# Tuning an antibody against GpW

The target is the GpW protein from Pseudomonadota: MAFTAEQLATLESAAASGTLRVQFGDKVVQYQTLPDLLAAIRLARSDVLDDNTRCITRRRYAIYDRS

The starting binder is an antibody Fv: VH: QVQLVQSGAEVKKPGSSVKVSCRASGGTFDDHLYSWVRQAPGQGLEWMGGIVPALDLTHYAQKFQGRVTITADASTSTAYMELSSLRSEDTAVYYCARAEYYYDPEYGRYTLYLVYWGQGTLVTVSS VL: AIRMTQSPSSVSASVGDRVTITCRASQSIGYNLAWYQQKPGKAPKLLIYSASSLASGVPSRFSGSGSGTDFTLTISSLQPEDFATYYCQQKDSSGITFGPGTKVDIK

A model of the two together, with the target as the first chain:
């Protein structure tokens, strides 16, 4: 799953606020532990770095057309 | 047993900065949430921000954004809160706290609440 | 940001009294509310989480109820050690907000 910069910021503020329930638009993800949330943040940081060096709109548009 | 020990009281002049330490013991350090909460004399509790040391994750209350910096040093198991551009209304007791898990039966999941608290650090800002 | 209010701001009561404190959120927070007790010169102590669940070691004379915007903390029979200030607290991914507190004093 590709994370956006906004989604990453939501994950980071949730962790630092003590909230393990994170809302992404109309989806809700419940993390069971802080380490689980930290693992998601590590993945999201990687995705955001990739987005910053690539065109996220073209990549997402191509995936959307196929699914 | 989890214990948080804070640095001693400080007297500061307006315009200066203060850095309060919070040394944690009785468990791991990096994978916990530490928060800073202050209380002005005769006033209520005010959350300032928090940190998860493992990824250096910080979030600050909007009121303190730009003046507060929260850091952690894993080698000493110590969290820090630095507040700059001090004013007389910053006179308060500053608490550090560590979260712990509680099972939330309404949602069927664990959540975090501030359970372990330091003794508090009085910071007095006087002209 | 969510605002929290508490009522009353203070109450004088005798040992054995039933004390009721209310907390109101500026918008619905579901069951996402905690109650803290603070005695003078001491750090706060968690009493109630998720609106109605007792934290570890908290006596059963404390109870919480409510959801959405209106919440109540009740002490069924006030004890000498219960004279303190009580704060409600919500949290979300943007941070933590405490209520202004309710002081419970001995009559």

The site has a helical side, where Leu34, Pro35, Leu38 and Ile41 form a hydrophobic patch beside Arg42 and Arg45. Another stretch runs from helical Glu12, Ala16 and Ser17 into a loop at Gly18 to Leu20, with Arg21, Gln30 and Gln32 also taking part.

Antibody residues carry H: or L: for the heavy or light chain, target residues have no prefix, and numbering is sequential along each chain. All structures and binding outcomes here are computed rather than measured. Each step mutates the incumbent, the best design so far.

## Step 1: H:D31E and H:Y110L

H:Asp31 in CDR-H1 grazes Leu34, while H:Tyr110 in CDR-H3 skims Leu20 and Gln30 to Gln32. What do a longer acid and a leucine do?

Predicted binding is much stronger, and this becomes the incumbent. H:Glu31 lies against Pro35 and Leu38 and forms a salt bridge with Arg42, while H:Leu110 meets Leu20 and Gln32. Better reach and fit probably outweigh a lost hydrogen bond between H:Tyr101 and Leu34, though the mutations' shares are unknown.

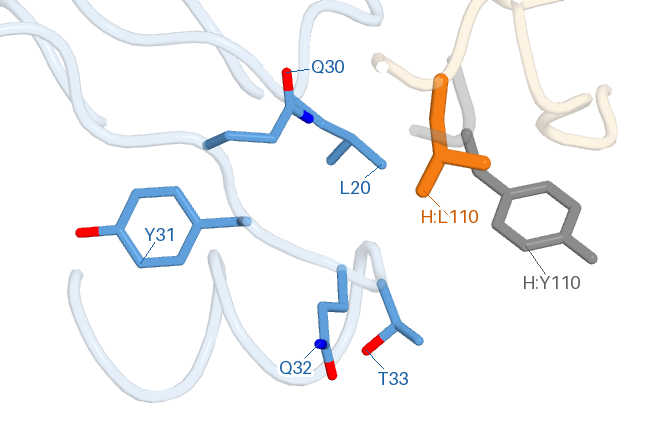
H:Y110L near Leu20 and Gln32, with the old side chain gray, the new one orange and target residues blue. Dashes in these pictures mark polar contacts in a single prediction; a bond that most other predictions lack is treated as absent in the text.

## Step 2: H:E31R and H:R109Y

H:Glu31 pairs with Arg42, whereas H:Arg109 in CDR-H3 sits near the like charge of Arg21. What if they become arginine and tyrosine?

Predicted affinity decreases sharply, and the antibody cannot be placed reliably. Repulsion between H:Arg31 and Arg42 is a plausible cause, but the tyrosine may contribute.

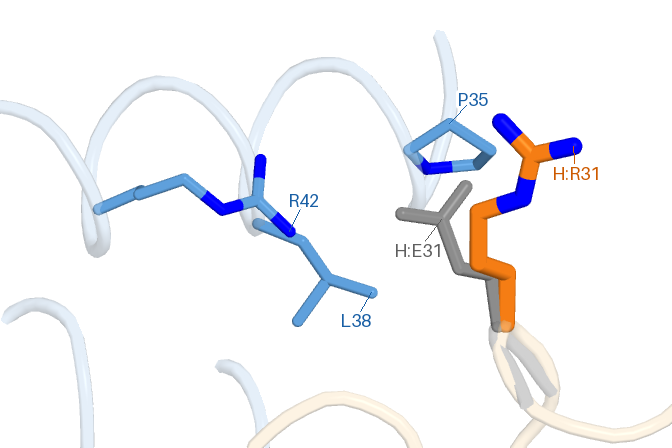
H:E31R with Pro35, Leu38 and Arg42.

## Step 3: H:L33Q and H:L57W

H:Leu33 in CDR-H1 brushes Ala16 to Gly18 and Leu34, and H:Leu57 in CDR-H2 rests on Glu12 and Ala16. How do glutamine and tryptophan compare?

The pair is predicted to bind far worse, with no dependable structure. Tryptophan may crowd the helix, or glutamine may be costly to bury.

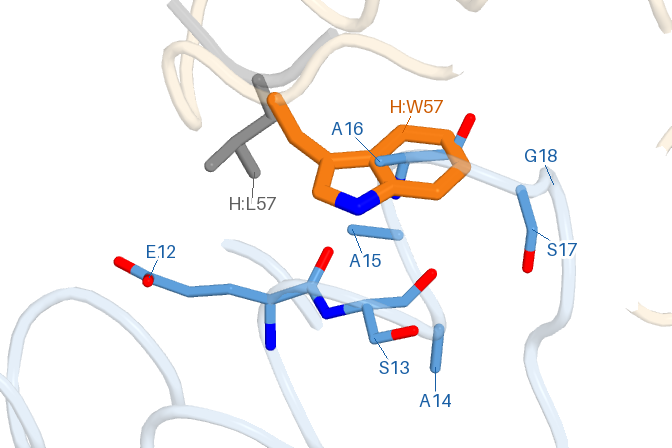
H:L57W laid onto the incumbent's pose, beside Glu12 to Gly18.

## Step 4: H:H32R and H:T58S

H:His32 in CDR-H1 only just reaches Leu34, as H:Thr58 in CDR-H2 does Ala16. Do arginine and serine make a difference?

Predicted binding is weaker. Both new residues stay marginal, but their neighbours shift: H:Leu55 loses its packing against Arg45, and H:His59 trades Ala16 and Ser17 for Ser13. The effect may be indirect.

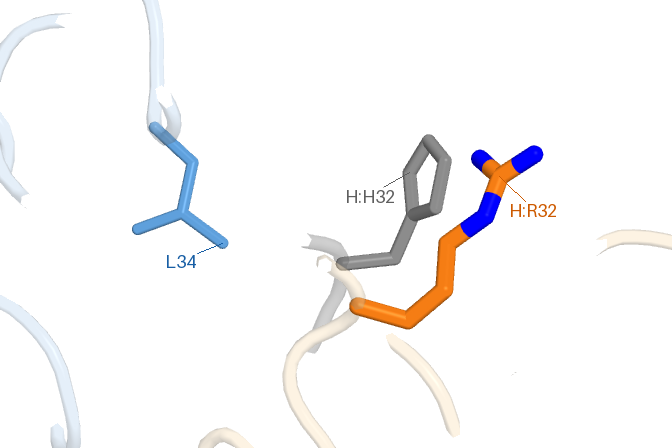
H:H32R next to Leu34.

## Step 5: H:E31Y and H:L33W

H:Glu31 engages Pro35, Leu38 and Arg42, while H:Leu33 sits loosely by Ala16. What happens with tyrosine and tryptophan in their places?

Predicted affinity is far lower, and no convincing complex emerges. Tyrosine cannot form the salt bridge, and tryptophan may be too bulky.

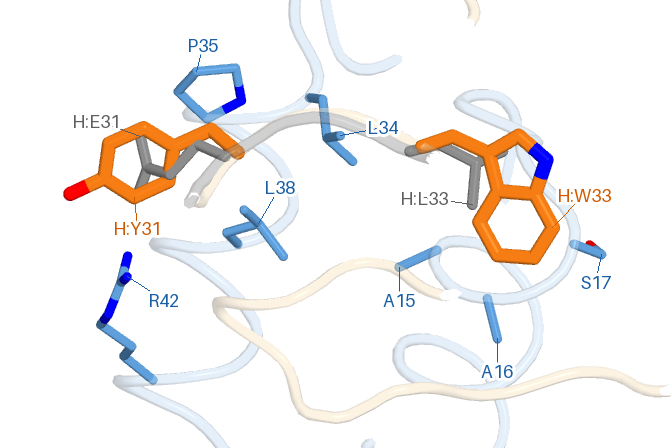
H:E31Y and H:L33W laid onto the incumbent's pose, near Ala16, Leu38 and Arg42.

## Step 6: H:L55W and H:L57E

H:Leu55 in CDR-H2 nestles among Leu38, Ile41, Arg42 and Arg45, and H:Leu57 contacts Glu12 and Ala16. How do tryptophan and glutamate fare?

Predicted binding is greatly reduced, leaving the pose uncertain. The double ring may overfill the patch, or Glu12 may repel the new acid.

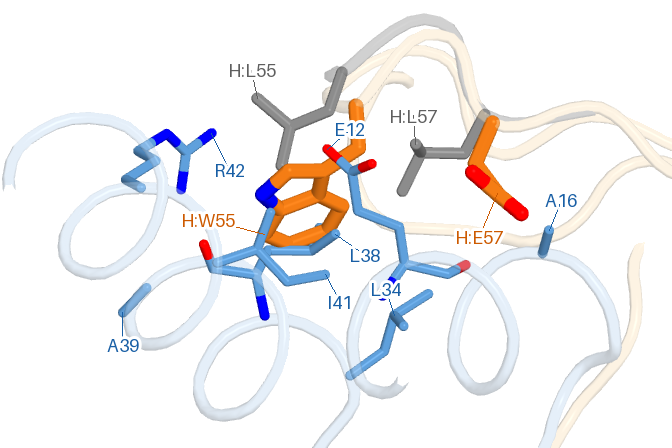
H:L55W and H:L57E laid onto the incumbent's pose, near Glu12, Leu38 and Ile41.

## Step 7: H:L33S

H:Leu33 makes only glancing contact with Ala16 to Gly18 and Leu34. What does a small, polar serine do there?

It is predicted to bind much worse, without a trustworthy pose. Leucine's light contacts don't explain this, but it may fill space or support the antibody's loops.

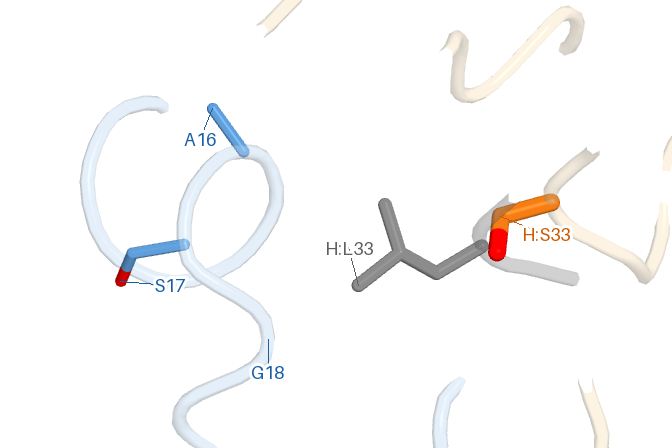
H:L33S with Ala16, Ser17 and Gly18.

## Step 8: H:L33Y

And if the same leucine, on the fringe of Ala16 to Gly18, becomes tyrosine?

Predicted affinity increases, giving a new incumbent. H:Tyr33 covers Ala16, Ser17 and Gly18 and hydrogen-bonds to the Ala16 backbone. H:Tyr101 gains a hydrogen bond to the Gly18 backbone, and L:Lys91 settles against that glycine. Tyrosine seems to combine suitable bulk with a hydroxyl held farther out than serine's.

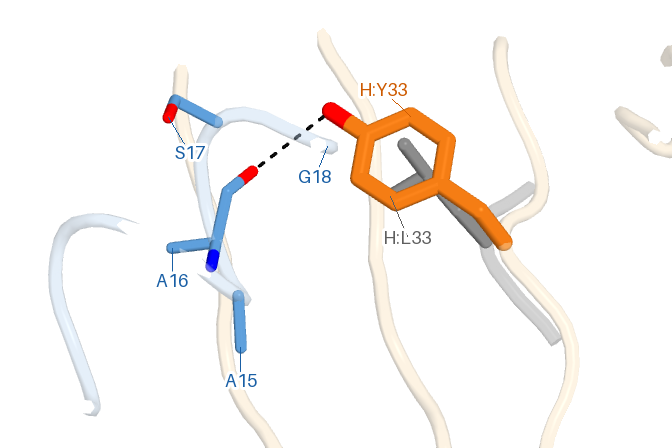
H:L33Y alongside Ala15 to Gly18.

## Step 9: H:Y101S and H:L112Q

In CDR-H3, H:Tyr101 spans Gly18, Leu20 and Leu34, and H:Leu112 leans on Gly18. What comes of using serine and glutamine?

Predicted binding is much weaker, with no clear placement. Both mutations remove hydrophobic surface that probably helps cover the target's loop.

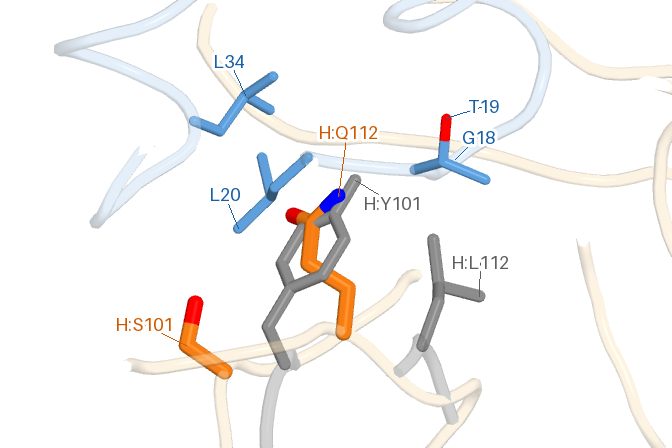
H:Y101S and H:L112Q with Gly18, Leu20 and Leu34.

## Step 10: H:Y101I

H:Tyr101 offers both packing and a hydrogen bond to Gly18. How does a purely hydrophobic isoleucine compare?

Predicted affinity decreases steeply, and the pose is unresolved. Hydrophobicity alone appears insufficient, so the ring's reach, its hydroxyl or both likely matter.

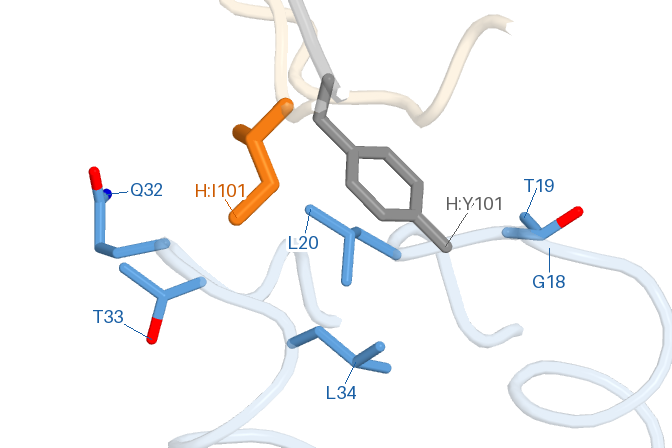
H:Y101I among Gly18, Leu20, Gln32 and Leu34.

## Step 11: H:E31Q

H:Glu31 touches Pro35 and Leu38 and pairs with Arg42. What about glutamine, similar in shape but neutral?

Predicted binding is sharply reduced. H:Gln31 keeps only the Pro35 contact. With size nearly constant, the lost negative charge is the likely cause.

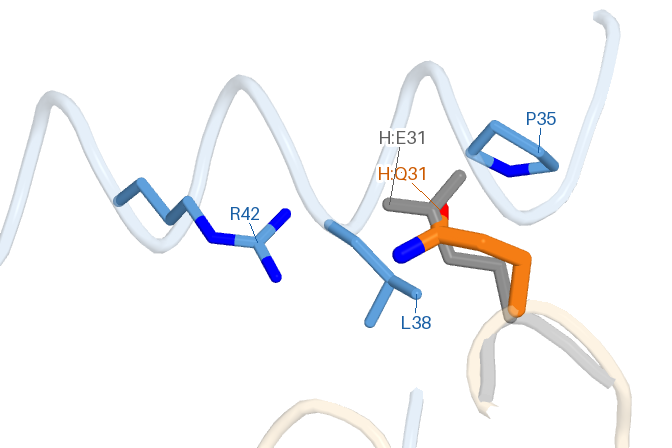
H:E31Q beside Pro35, Leu38 and Arg42.

## Step 12: H:L55M and H:L110D

H:Leu55 occupies the patch around Leu38 and Ile41, and H:Leu110 lies on Leu20 and Gln32. What do methionine and aspartate change?

Predicted binding is essentially unchanged, so the incumbent stays. H:Met55 reproduces leucine's contacts. H:Asp110 gives up Gln32 but hydrogen-bonds to the Leu20 backbone, while L:Lys91 replaces H:Tyr101 in bonding to Gly18. Gains and losses may cancel.

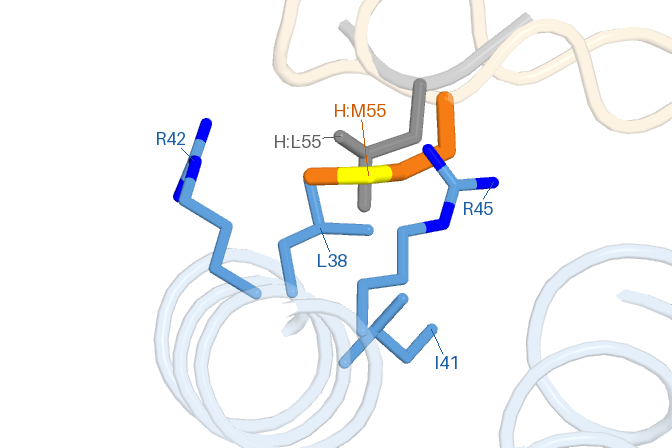
H:L55M with Leu38, Ile41, Arg42 and Arg45.

## Step 13: H:L55F and H:Y103K

Besides packing, H:Leu55 makes a backbone hydrogen bond to Arg45, while H:Tyr103 in CDR-H3 has no lasting target contact. What if they become phenylalanine and lysine?

Predicted binding is improved, and both mutations join the incumbent. H:Phe55 meets the same residues without the hydrogen bond, and H:Lys103 merely grazes Gln32. The contacts don't explain the gain, and neither mutation can claim it alone.

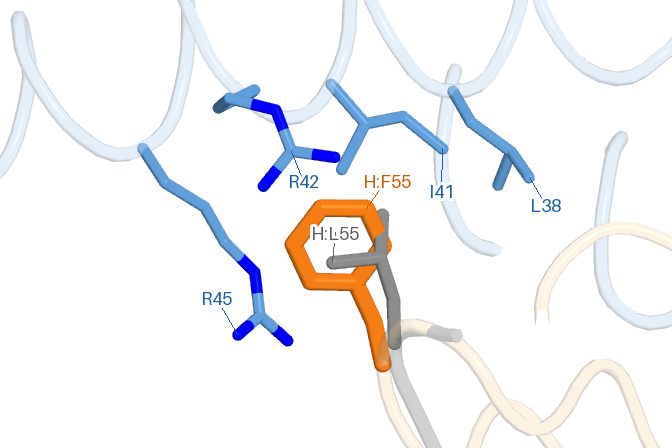
H:L55F against Leu38, Ile41, Arg42 and Arg45.

## Step 14: H:G108R

H:Gly108 in CDR-H3 has no consistent partner on the target. Does a long, charged arginine alter things?

Predicted affinity is about the same, and the glycine stays. Arginine finds no steady partner either, perhaps because it faces solvent.

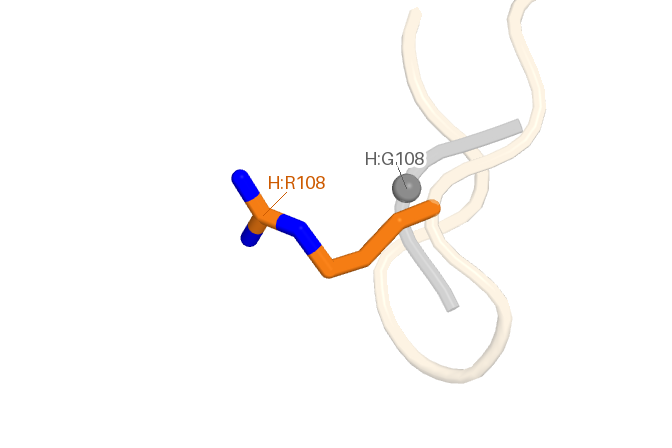
H:G108R, with no target residue close enough to draw.

## Step 15: H:F55L and H:L110P

H:Phe55 sits on the helical patch, and H:Leu110 on Leu20 and Gln32. What follows from restoring leucine at the first and putting proline at the second?

Predicted binding hardly moves, and the incumbent holds. H:Leu55 regains its backbone hydrogen bond to Arg45, and H:Pro110 keeps both contacts. Phenylalanine thus looks dispensable, at least alongside H:Lys103 and H:Pro110.

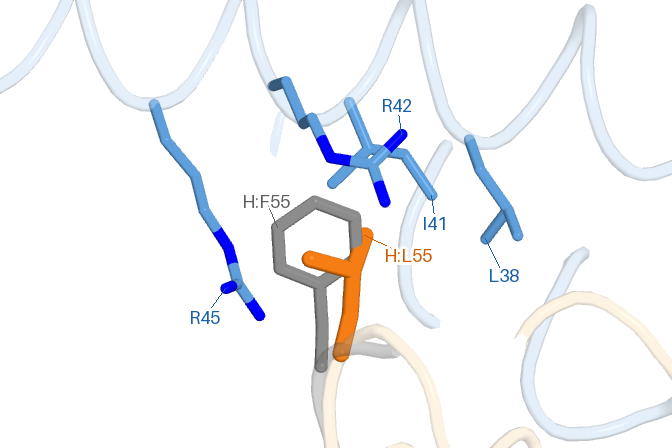
H:F55L near Leu38, Ile41, Arg42 and Arg45.

## The final design

The best design comes from step 13: VH: QVQLVQSGAEVKKPGSSVKVSCRASGGTFDEHYYSWVRQAPGQGLEWMGGIVPAFDLTHYAQKFQGRVTITADASTSTAYMELSSLRSEDTAVYYCARAEYYKDPEYGRLTLYLVYWGQGTLVTVSS VL: AIRMTQSPSSVSASVGDRVTITCRASQSIGYNLAWYQQKPGKAPKLLIYSASSLASGVPSRFSGSGSGTDFTLTISSLQPEDFATYYCQQKDSSGITFGPGTKVDIK

It carries H:D31E, H:L33Y, H:L55F, H:Y103K and H:Y110L. It is predicted to bind far better than the start, with a confidently modelled interface.

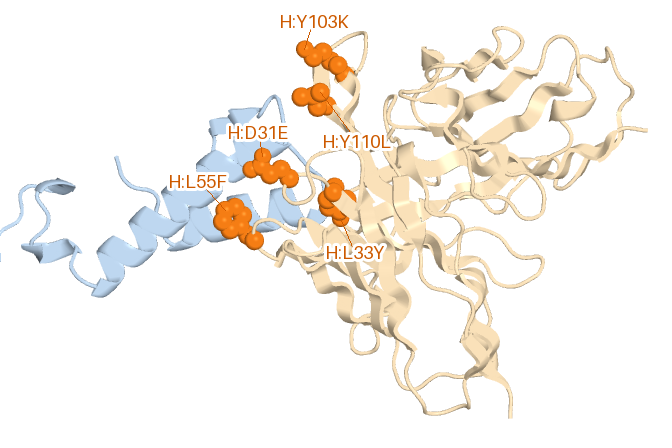
The final complex, with the target pale blue, the binder pale orange and side chains that differ from the start as orange spheres.

## What GpW wants from a binder

On the helical side, the predictions favor glutamate at H:31, against Pro35 and Leu38. Its charge appears important, although the Arg42 salt bridge is not evident in the final model. They also favor a hydrophobic residue at H:55, where leucine, methionine and phenylalanine all fit.

Along Ala16 to Leu20, they favor tyrosines at H:33 and H:101, which pack against the target while hydrogen-bonding to its backbone. Positions H:108 and H:110 seem more permissive.

The clearest things to avoid are neutralizing H:Glu31, shrinking H:33 to serine and removing the ring of H:Tyr101. Tryptophan at H:33, H:55 or H:57, an acid facing Glu12 and glutamine at H:112 also look unfavorable, though that evidence comes only from paired mutations.